Interviewer: This site mixes charged side chains, many of them arginines, with a few nonpolar ones, all on loops. How does a binder cover the greasy parts while giving the charges suitable partners? The target is a pentapeptide repeat-containing protein from an unclassified Microcoleus, and the binder is a 74-residue minibinder.

Target: MANERHLAVLKEGTAGWNAWRLESPPNCPDLRKALLHQMNLEGANLNCADLREANLFCANLAGANLAGANLVAADLRKANLAGANLAGANLLSVDLREANLAGANLVAANLRIAYLRGSDMQGADLRTANLLGVDMAKVNLSGADLRGAALKTTNLLGANLQQTKLGDANPEGITPQLG

Starting binder: MKYETEVIPFGEKGEFIVRVVVIDDDGKEVNTIHILNMEDGEVKFFDKKNDKIFELKDASDDLKKILEEAKAQQ

Computed backbone of the complex, before any changes:
């Protein structure tokens, strides 16, 4: 369960939350199982936060700092994560179906067995991300950078790969669309 | 029905997810279930085909057996 004080500060607004994060907060906020659906968390500093099993359905996280956050099994369906920093985040088994991840930083993120069907990842930075077993069917990956990503058993059927940088990250079963 | 399983540890010792791929007699993948096992004893089952979350008491005997085998391997 989330720490009640951490959750209360966050629910009062991102400006207060961000100020609190700078003054002498706990190292990593405890927001496990937090009910944050439909909240405006734009620009929130959620660096290293424990968000395991959090409900972030339809939340606005545009430009949020989620670097190193633990999002295992979180619900991020239809969330706005445009331009968010998710570098090194643990997104194991996260539900990101129909999420907006355009321009997000996902460098070295653990996305093993995540659900990304229908999401927008245009221009996302996925270098060295672990995408093993990810359902990415019909994902927009146009302009994304996948160099060094682990893609074995990833479902990319119908994904948009226009101008996507793949390098050596082209596992068996991917049919790149040459455009 | 056959099951292909993969145990994926995360976080602290004893925390893992089991990816369970359900395969019919024709070899077709018909469902994926994620079993979340947390250090505090919480267990949740995510049925992705039906968008349902259920607890151990509602899990089939097959899923309970899969979880116990995964725990034994940790």
């Amino acid at each position: 369960m989330a720490n009640e004080r951490h959750l209360a500060v966050l629910k009062e607004g991102t400006a207060g939350w961000n100020a609190w994060r700078l003054e002498s907060p706990p190292n990593c906020p405890d927001l496990r199982k937090a009910l944050l659906h439909q909240m405006n968390l734009e620009g929130a500093n959620l660096n290293c936060a424990d968000l395991r099993e959090a409900n972030l359905f339809c939340a606005n996280l545009a430009g949020a700092n989620l670097a190193g956050a633990n999002l295992v099994a979180a619900d991020l369906r239809k969330a706005n994560l445009a331009g968010a920093n998710l570098a090194g985040a643990n997104l194991l088994s996260v539900d990101l179906r129909e999420a907006n991840l355009a321009g997000a930083n996902l460098v070295a993120a653990n996305l093993r067995i995540a659900y990304l069907r229908g999401s927008d990842m245009q221009g996302a930075d996925l270098r060295t991300a672990n995408l093993l077993g990810v359902d990415m069917a019909k994902v927009n990956l146009s302009g994304a950078d996948l160099r060094g990503a682990a893609l074995k058993t990833t479902n990319l059927l119908g994904a948009n790969l226009q101008q996507t940088k793949l390098g050596d990250a082209n596992p068996e079963g991917i049919t790149p669309q040459l455009g | 029905m056959k099951y292909e399983t993969e145990v994926i540890p995360f976080g602290e010792k004893g925390e893992f997810i089991v990816r369970v791929v359900v395969i019919d007699d024709d070899g077709k993948e018909v469902n994926t279930i994620h079993i979340l096992n947390m250090e505090d004893g919480e267990v949740k089952f995510f049925d992705k085909k039906n968008d349902k979350i259920f607890e151990l008491k509602d899990a089939s005997d097959d899923l309970k057996k899969i979880l116990e085998e995964a725990k034994a391997q940790q």

Designer: The starting binder meets the site with strands and their connecting loops, using both packing and salt bridges. All the structures and outcomes here come from computation, not from measured affinities.

Interviewer: The first candidate is F10Y+F46K+K48F. Binder F10 rests on target V72 and L92, F46 grazes target A73, and K48 pairs with target D95 while lying against Y115. Would this be a gain or a loss for binding?

Designer: Neither, by prediction, so the start remains the running best. Y10 keeps the same partners, K46 makes only glancing contacts, and F48 lies on target Y115 with a backbone hydrogen bond to R97. The salt bridges to target D95 and R32 disappear, so gains and losses may cancel.

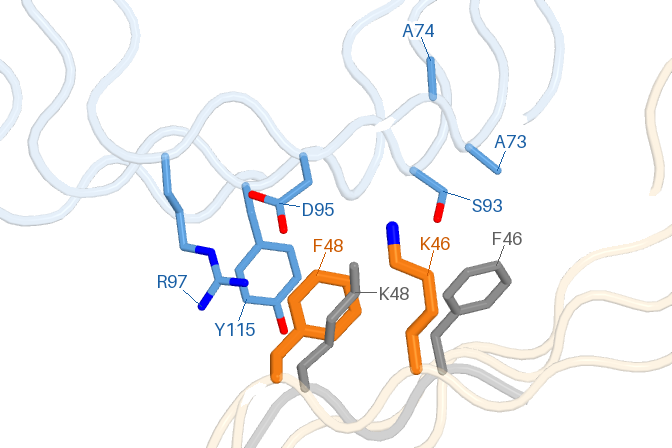
Binder mutations K48F and F46K near target A73, D95, R97 and Y115, with old side chains in gray, new ones in orange and target residues in blue. Only one of the repeated predictions is pictured each time, with dashes for its possible hydrogen bonds; the discussion ignores those that don't recur across predictions.

Interviewer: In T32L+H34V+E42D, binder T32 only brushes target Y115, H34 hydrogen-bonds to target S93 and packs against I113 and Y115, and E42 bridges to target R32 and K33. Does the association become less stable?

Designer: Yes, much less stable in the prediction, with no reliable placement of the binder. Valine cannot make histidine's side-chain hydrogen bond, and aspartate has less reach than glutamate. Either could matter, but the three mutations cannot be separated.

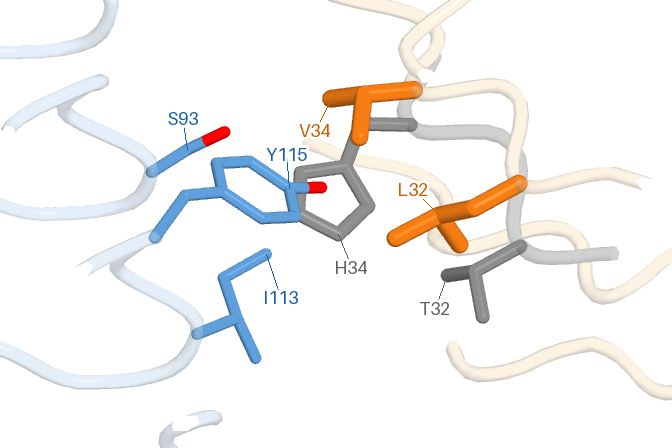
Binder mutations H34V and T32L near target S93, I113 and Y115.

Interviewer: What is the expected effect of F10Y+K48F? These replace the binder's ring on target V72 and L92, and its lysine beside target D95 and Y115.

Designer: The pair is expected to diminish binding, and the binder's position becomes uncertain. It differs from the first candidate only in lacking F46K, so K46 seems to compensate, perhaps by keeping a positive charge near target D95.

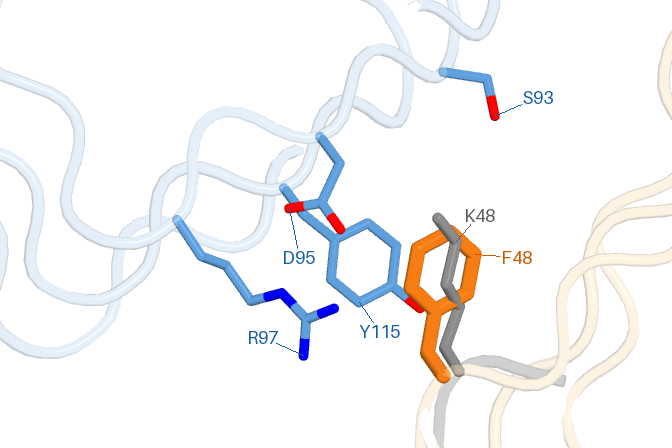
Binder mutation K48F near target S93, D95, R97 and Y115.

Interviewer: Take F10Y alone, adding a hydroxyl to the ring that contacts target V72 and L92. If built, would it beat the running best?

Designer: Probably not; it is predicted to fall far short, without a trustworthy bound arrangement. A hydroxyl can be costly near nonpolar groups, but the first candidate tolerates it, so the surrounding binder residues appear to matter.

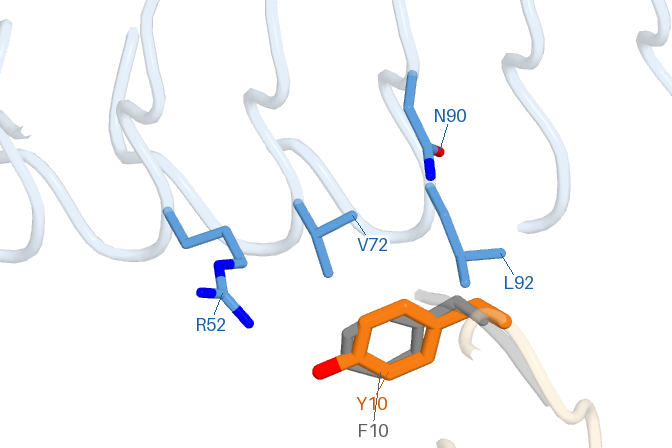
Binder mutation F10Y near target R52, V72, N90 and L92.

Interviewer: Does I8E+E15R+D51W make a better or a worse binder? Binder I8 packs against target L92, R112 and I113, E15 pairs with target R52, and D51 pairs with target R97 while sitting near D95.

Designer: A far worse one, computationally, and no dependable pose emerges. The candidate puts a charge into a largely nonpolar contact, points an arginine toward an arginine and removes another salt bridge's acid. Each is a plausible cause.

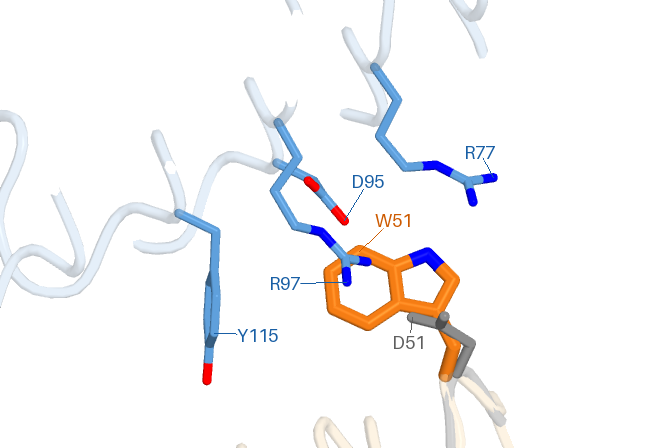
Binder mutation D51W near target R77, D95, R97 and Y115, with the variant laid onto the earlier design's pose.

Interviewer: Binder D40 pairs with target R32, and E42 with target R32 and K33. Tell me plainly whether D40S+E42P helps or harms binding.

Designer: It is predicted to harm it, and the docking is left unresolved. Two acids facing a positive patch are gone, and proline may also disturb the strand because it lacks a backbone amide hydrogen.

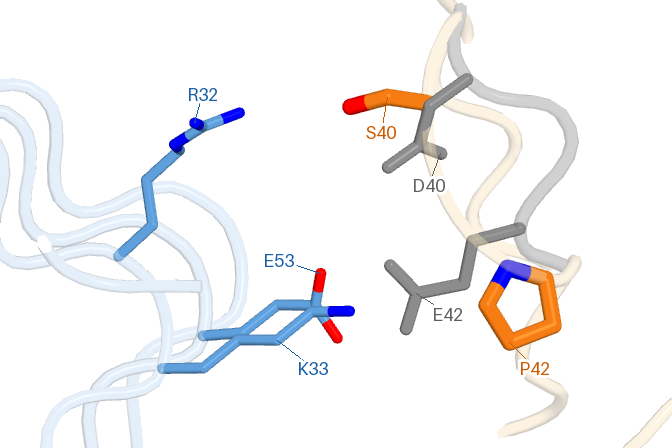
Binder mutations E42P and D40S near target R32, K33 and E53.

Interviewer: Would E42Q+D51E be a gain or a loss? Binder E42 and D51 bridge to target R32, K33 and R97, but also lie near the target's acidic E53 and D95.

Designer: A large predicted loss, with no convincing pose. Glutamine removes attraction along with repulsion, and a longer acid at 51 may fit poorly. Mutations that look conservative can still upset charge pairing, though neither is isolated here.

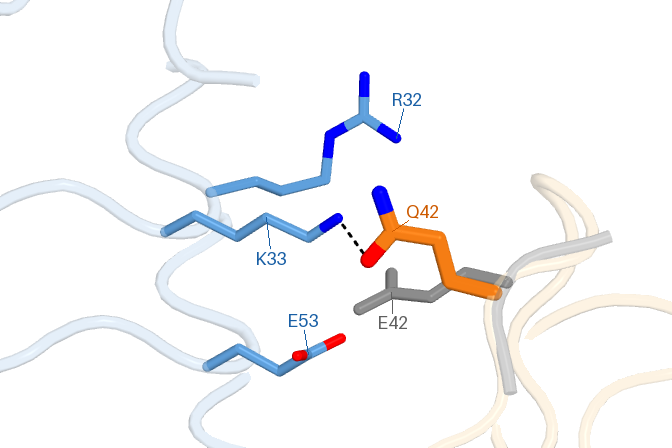
Binder mutation E42Q near target R32, K33 and E53.

Interviewer: In M38N+K48Y+E68L, binder M38 leans on target R52, K48 meets target D95 and Y115, and E68, on the helix, has no lasting target contact. Does this destabilize the association?

Designer: No, the modelled association becomes more stable, and this is the new running best. N38 hydrogen-bonds to target E53, Y48 packs on target Y115, and L68 stays off the interface. Binder E39 takes over from E42 in pairing with target R32. The new hydrogen bond and ring contact may outweigh the lost bridge to D95, but the credit belongs to the set.

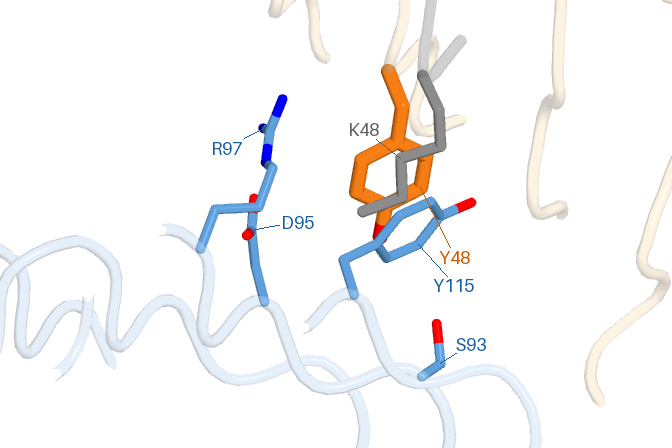
Binder mutation K48Y near target S93, D95, R97 and Y115.

Interviewer: On that new background, what effect is expected from F10L+F46Q? Binder F10 covers target V72 and L92, and F46 now packs on target A73.

Designer: Binding is expected to weaken. L10 keeps target V72 but loses L92, and Q46 only skims target A73 and S93. Both positions give up packing, which probably explains the decline.

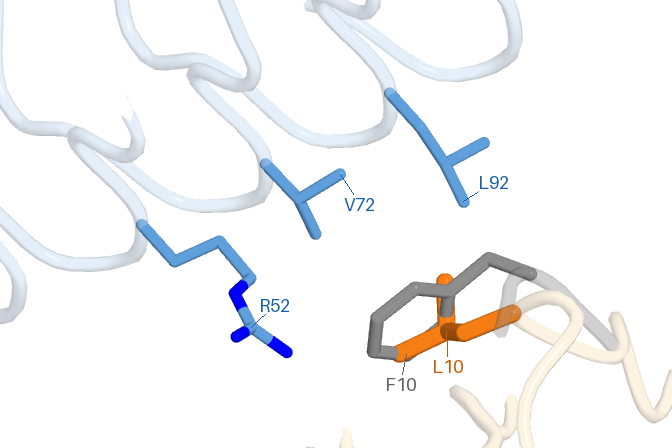
Binder mutation F10L near target R52, V72 and L92.

Interviewer: Binder E6 forms a salt bridge with target R112. Would an E6Q variant beat the running best?

Designer: Probably not; it falls short in the prediction. Q6 hardly reaches R112, and a new hydrogen bond from binder Y48 to the backbone of target S93 does not make up for it. Glutamine is nearly the same size as glutamate, so the charge is likely what counts.

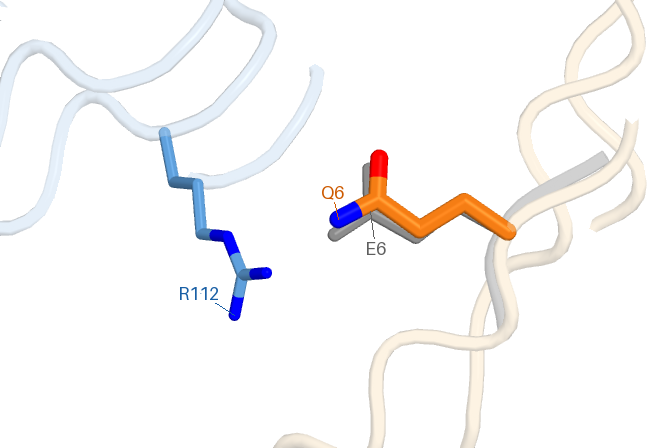
Binder mutation E6Q near target R112.

Interviewer: F10Y+Y48F adds a hydroxyl to the binder ring on target V72 and L92, and removes one from the ring on target Y115. Better binder or worse?

Designer: Better, as modelled, and both mutations carry forward. Each ring keeps its partners. Elsewhere, binder L36 replaces F46 against target A73, and D40 gains a bridge to target K33. The same residues at 10 and 48 set the starting design back, so their value seems to depend on context.

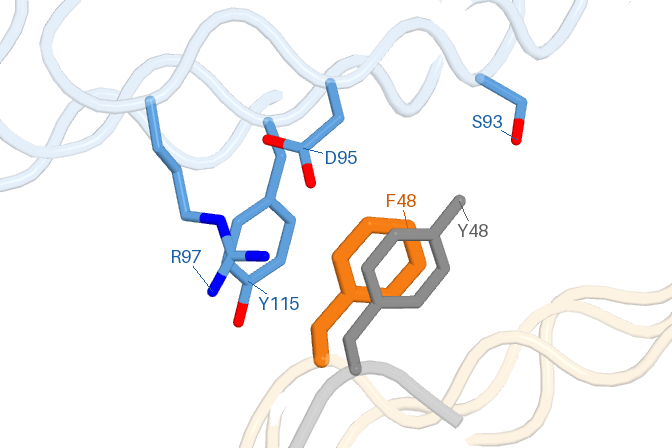
Binder mutation Y48F near target S93, D95, R97 and Y115.

Interviewer: Neither binder F46 nor binder I53 holds a steady target contact at this point. Does F46K+I53T help or harm?

Designer: It helps in the prediction, and becomes the running best. K46 forms a salt bridge with target D95, despite lying near the like-charged R97, while T53 makes no consistent contact. Giving D95 a partner is a plausible reason, although an indirect effect of T53 cannot be excluded.

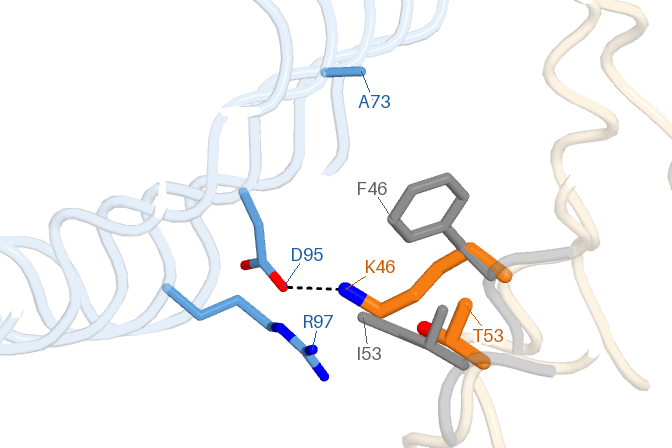
Binder mutations F46K and I53T near target A73, D95 and R97.

Interviewer: Binder F48 packs against target Y115. Would F48W be a gain or a loss?

Designer: A predicted gain, and it is kept. W48 spreads across target D95, R97 and Y115, while binder D51 loses a bridge to target R77. The larger ring system probably pays off by covering more surface, since even charged side chains offer hydrocarbon stretches to pack against.

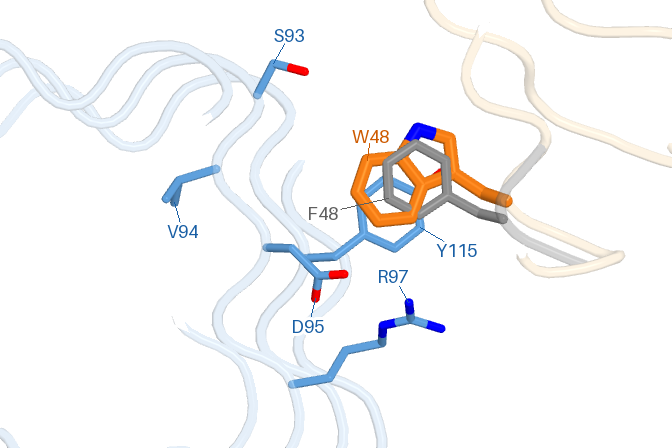
Binder mutation F48W near target S93, V94, D95, R97 and Y115.

Interviewer: Binder D40 now pairs with target K33, and D51 with target R97. Does D40G+D51P make the association less stable?

Designer: Yes, the computed association is far less stable, so the W48 design stays. G40 has no lasting target contact and P51 only grazes R97. Losing two salt bridges is the likely cause, perhaps compounded by a looser loop and a proline in a strand.

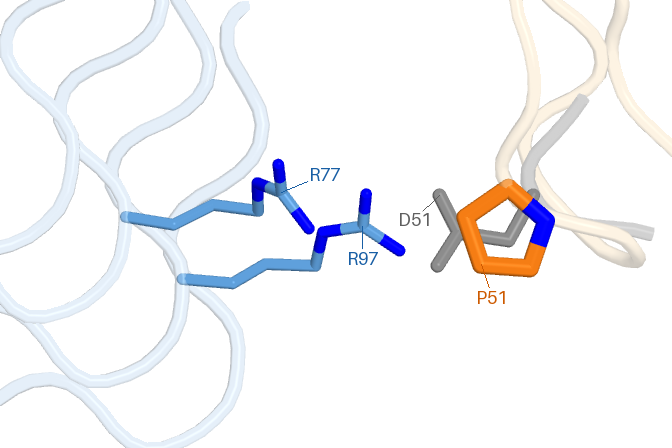
Binder mutation D51P near target R77 and R97.

Interviewer: Binder Y10 sits on target V72 and L92. What is the expected effect of Y10F?

Designer: It is expected to diminish binding, so Y10 stays. F10 touches the same two residues, and the contacts do not explain the difference. Tyrosine is favored here even though, on its own, it is strongly disfavored in the starting design.

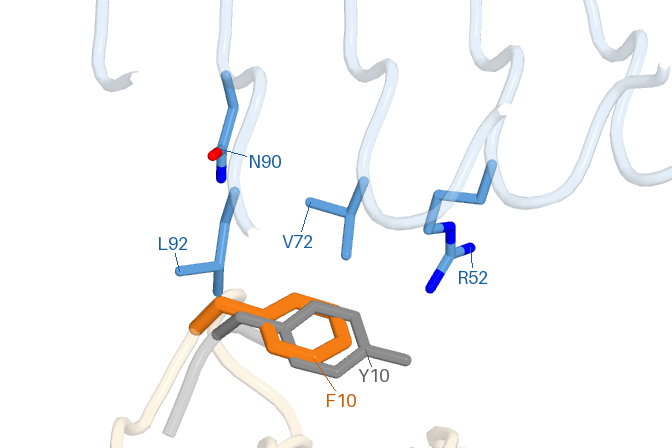
Binder mutation Y10F near target R52, V72, N90 and L92.

Interviewer: Which design comes out best overall?

Designer: The one carrying F10Y+M38N+F46K+K48W+I53T+E68L. It is predicted to bind far better than the start, with a confidently modelled interface.

Final binder: MKYETEVIPYGEKGEFIVRVVVIDDDGKEVNTIHILNNEDGEVKFKDWKNDKTFELKDASDDLKKILLEAKAQQ

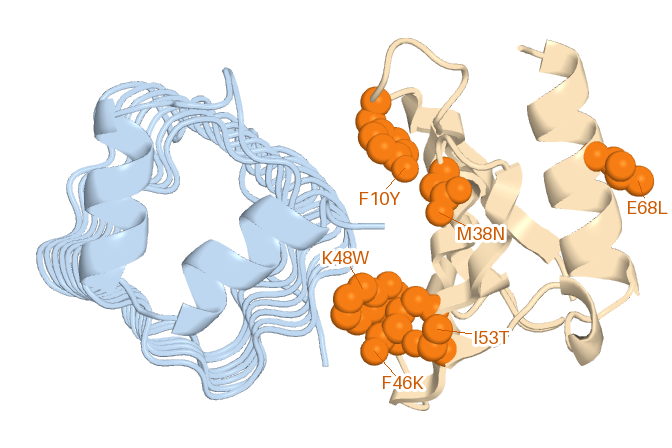
The whole final complex, with the target pale blue, the binder pale orange and the side chains that differ from the start as orange spheres.

Interviewer: What does this target want from a binder?

Designer: The predictions favor a nonpolar center with well-placed charges around it. Binder I8, I17, R19 and an aromatic ring at 10 cover target V72, L92 and I113, with tyrosine or phenylalanine preferred at 10 depending on the background. H34 supplies packing and a hydrogen bond to target S93. Position 48 favors a broad aromatic, with tryptophan beating phenylalanine over target D95, R97 and Y115.

Acids on the binder meet the target's bases: E6 with R112, E15 with R52, E39 with R32 and R52, D40 and E42 with K33, and D51 with R97. Binder N38 and K44 serve target E53. Lysine at 46 appears useful, although its bridge to target D95 does not persist in the final model.

The predictions argue against neutralizing or reversing those acids, putting charge into the nonpolar center, shrinking the ring at 10 or placing proline in the strands. Most of those warnings come from combined mutations, with E6Q the one isolated case, and position 10 shows why a mutation needs reassessing whenever the rest of the binder changes.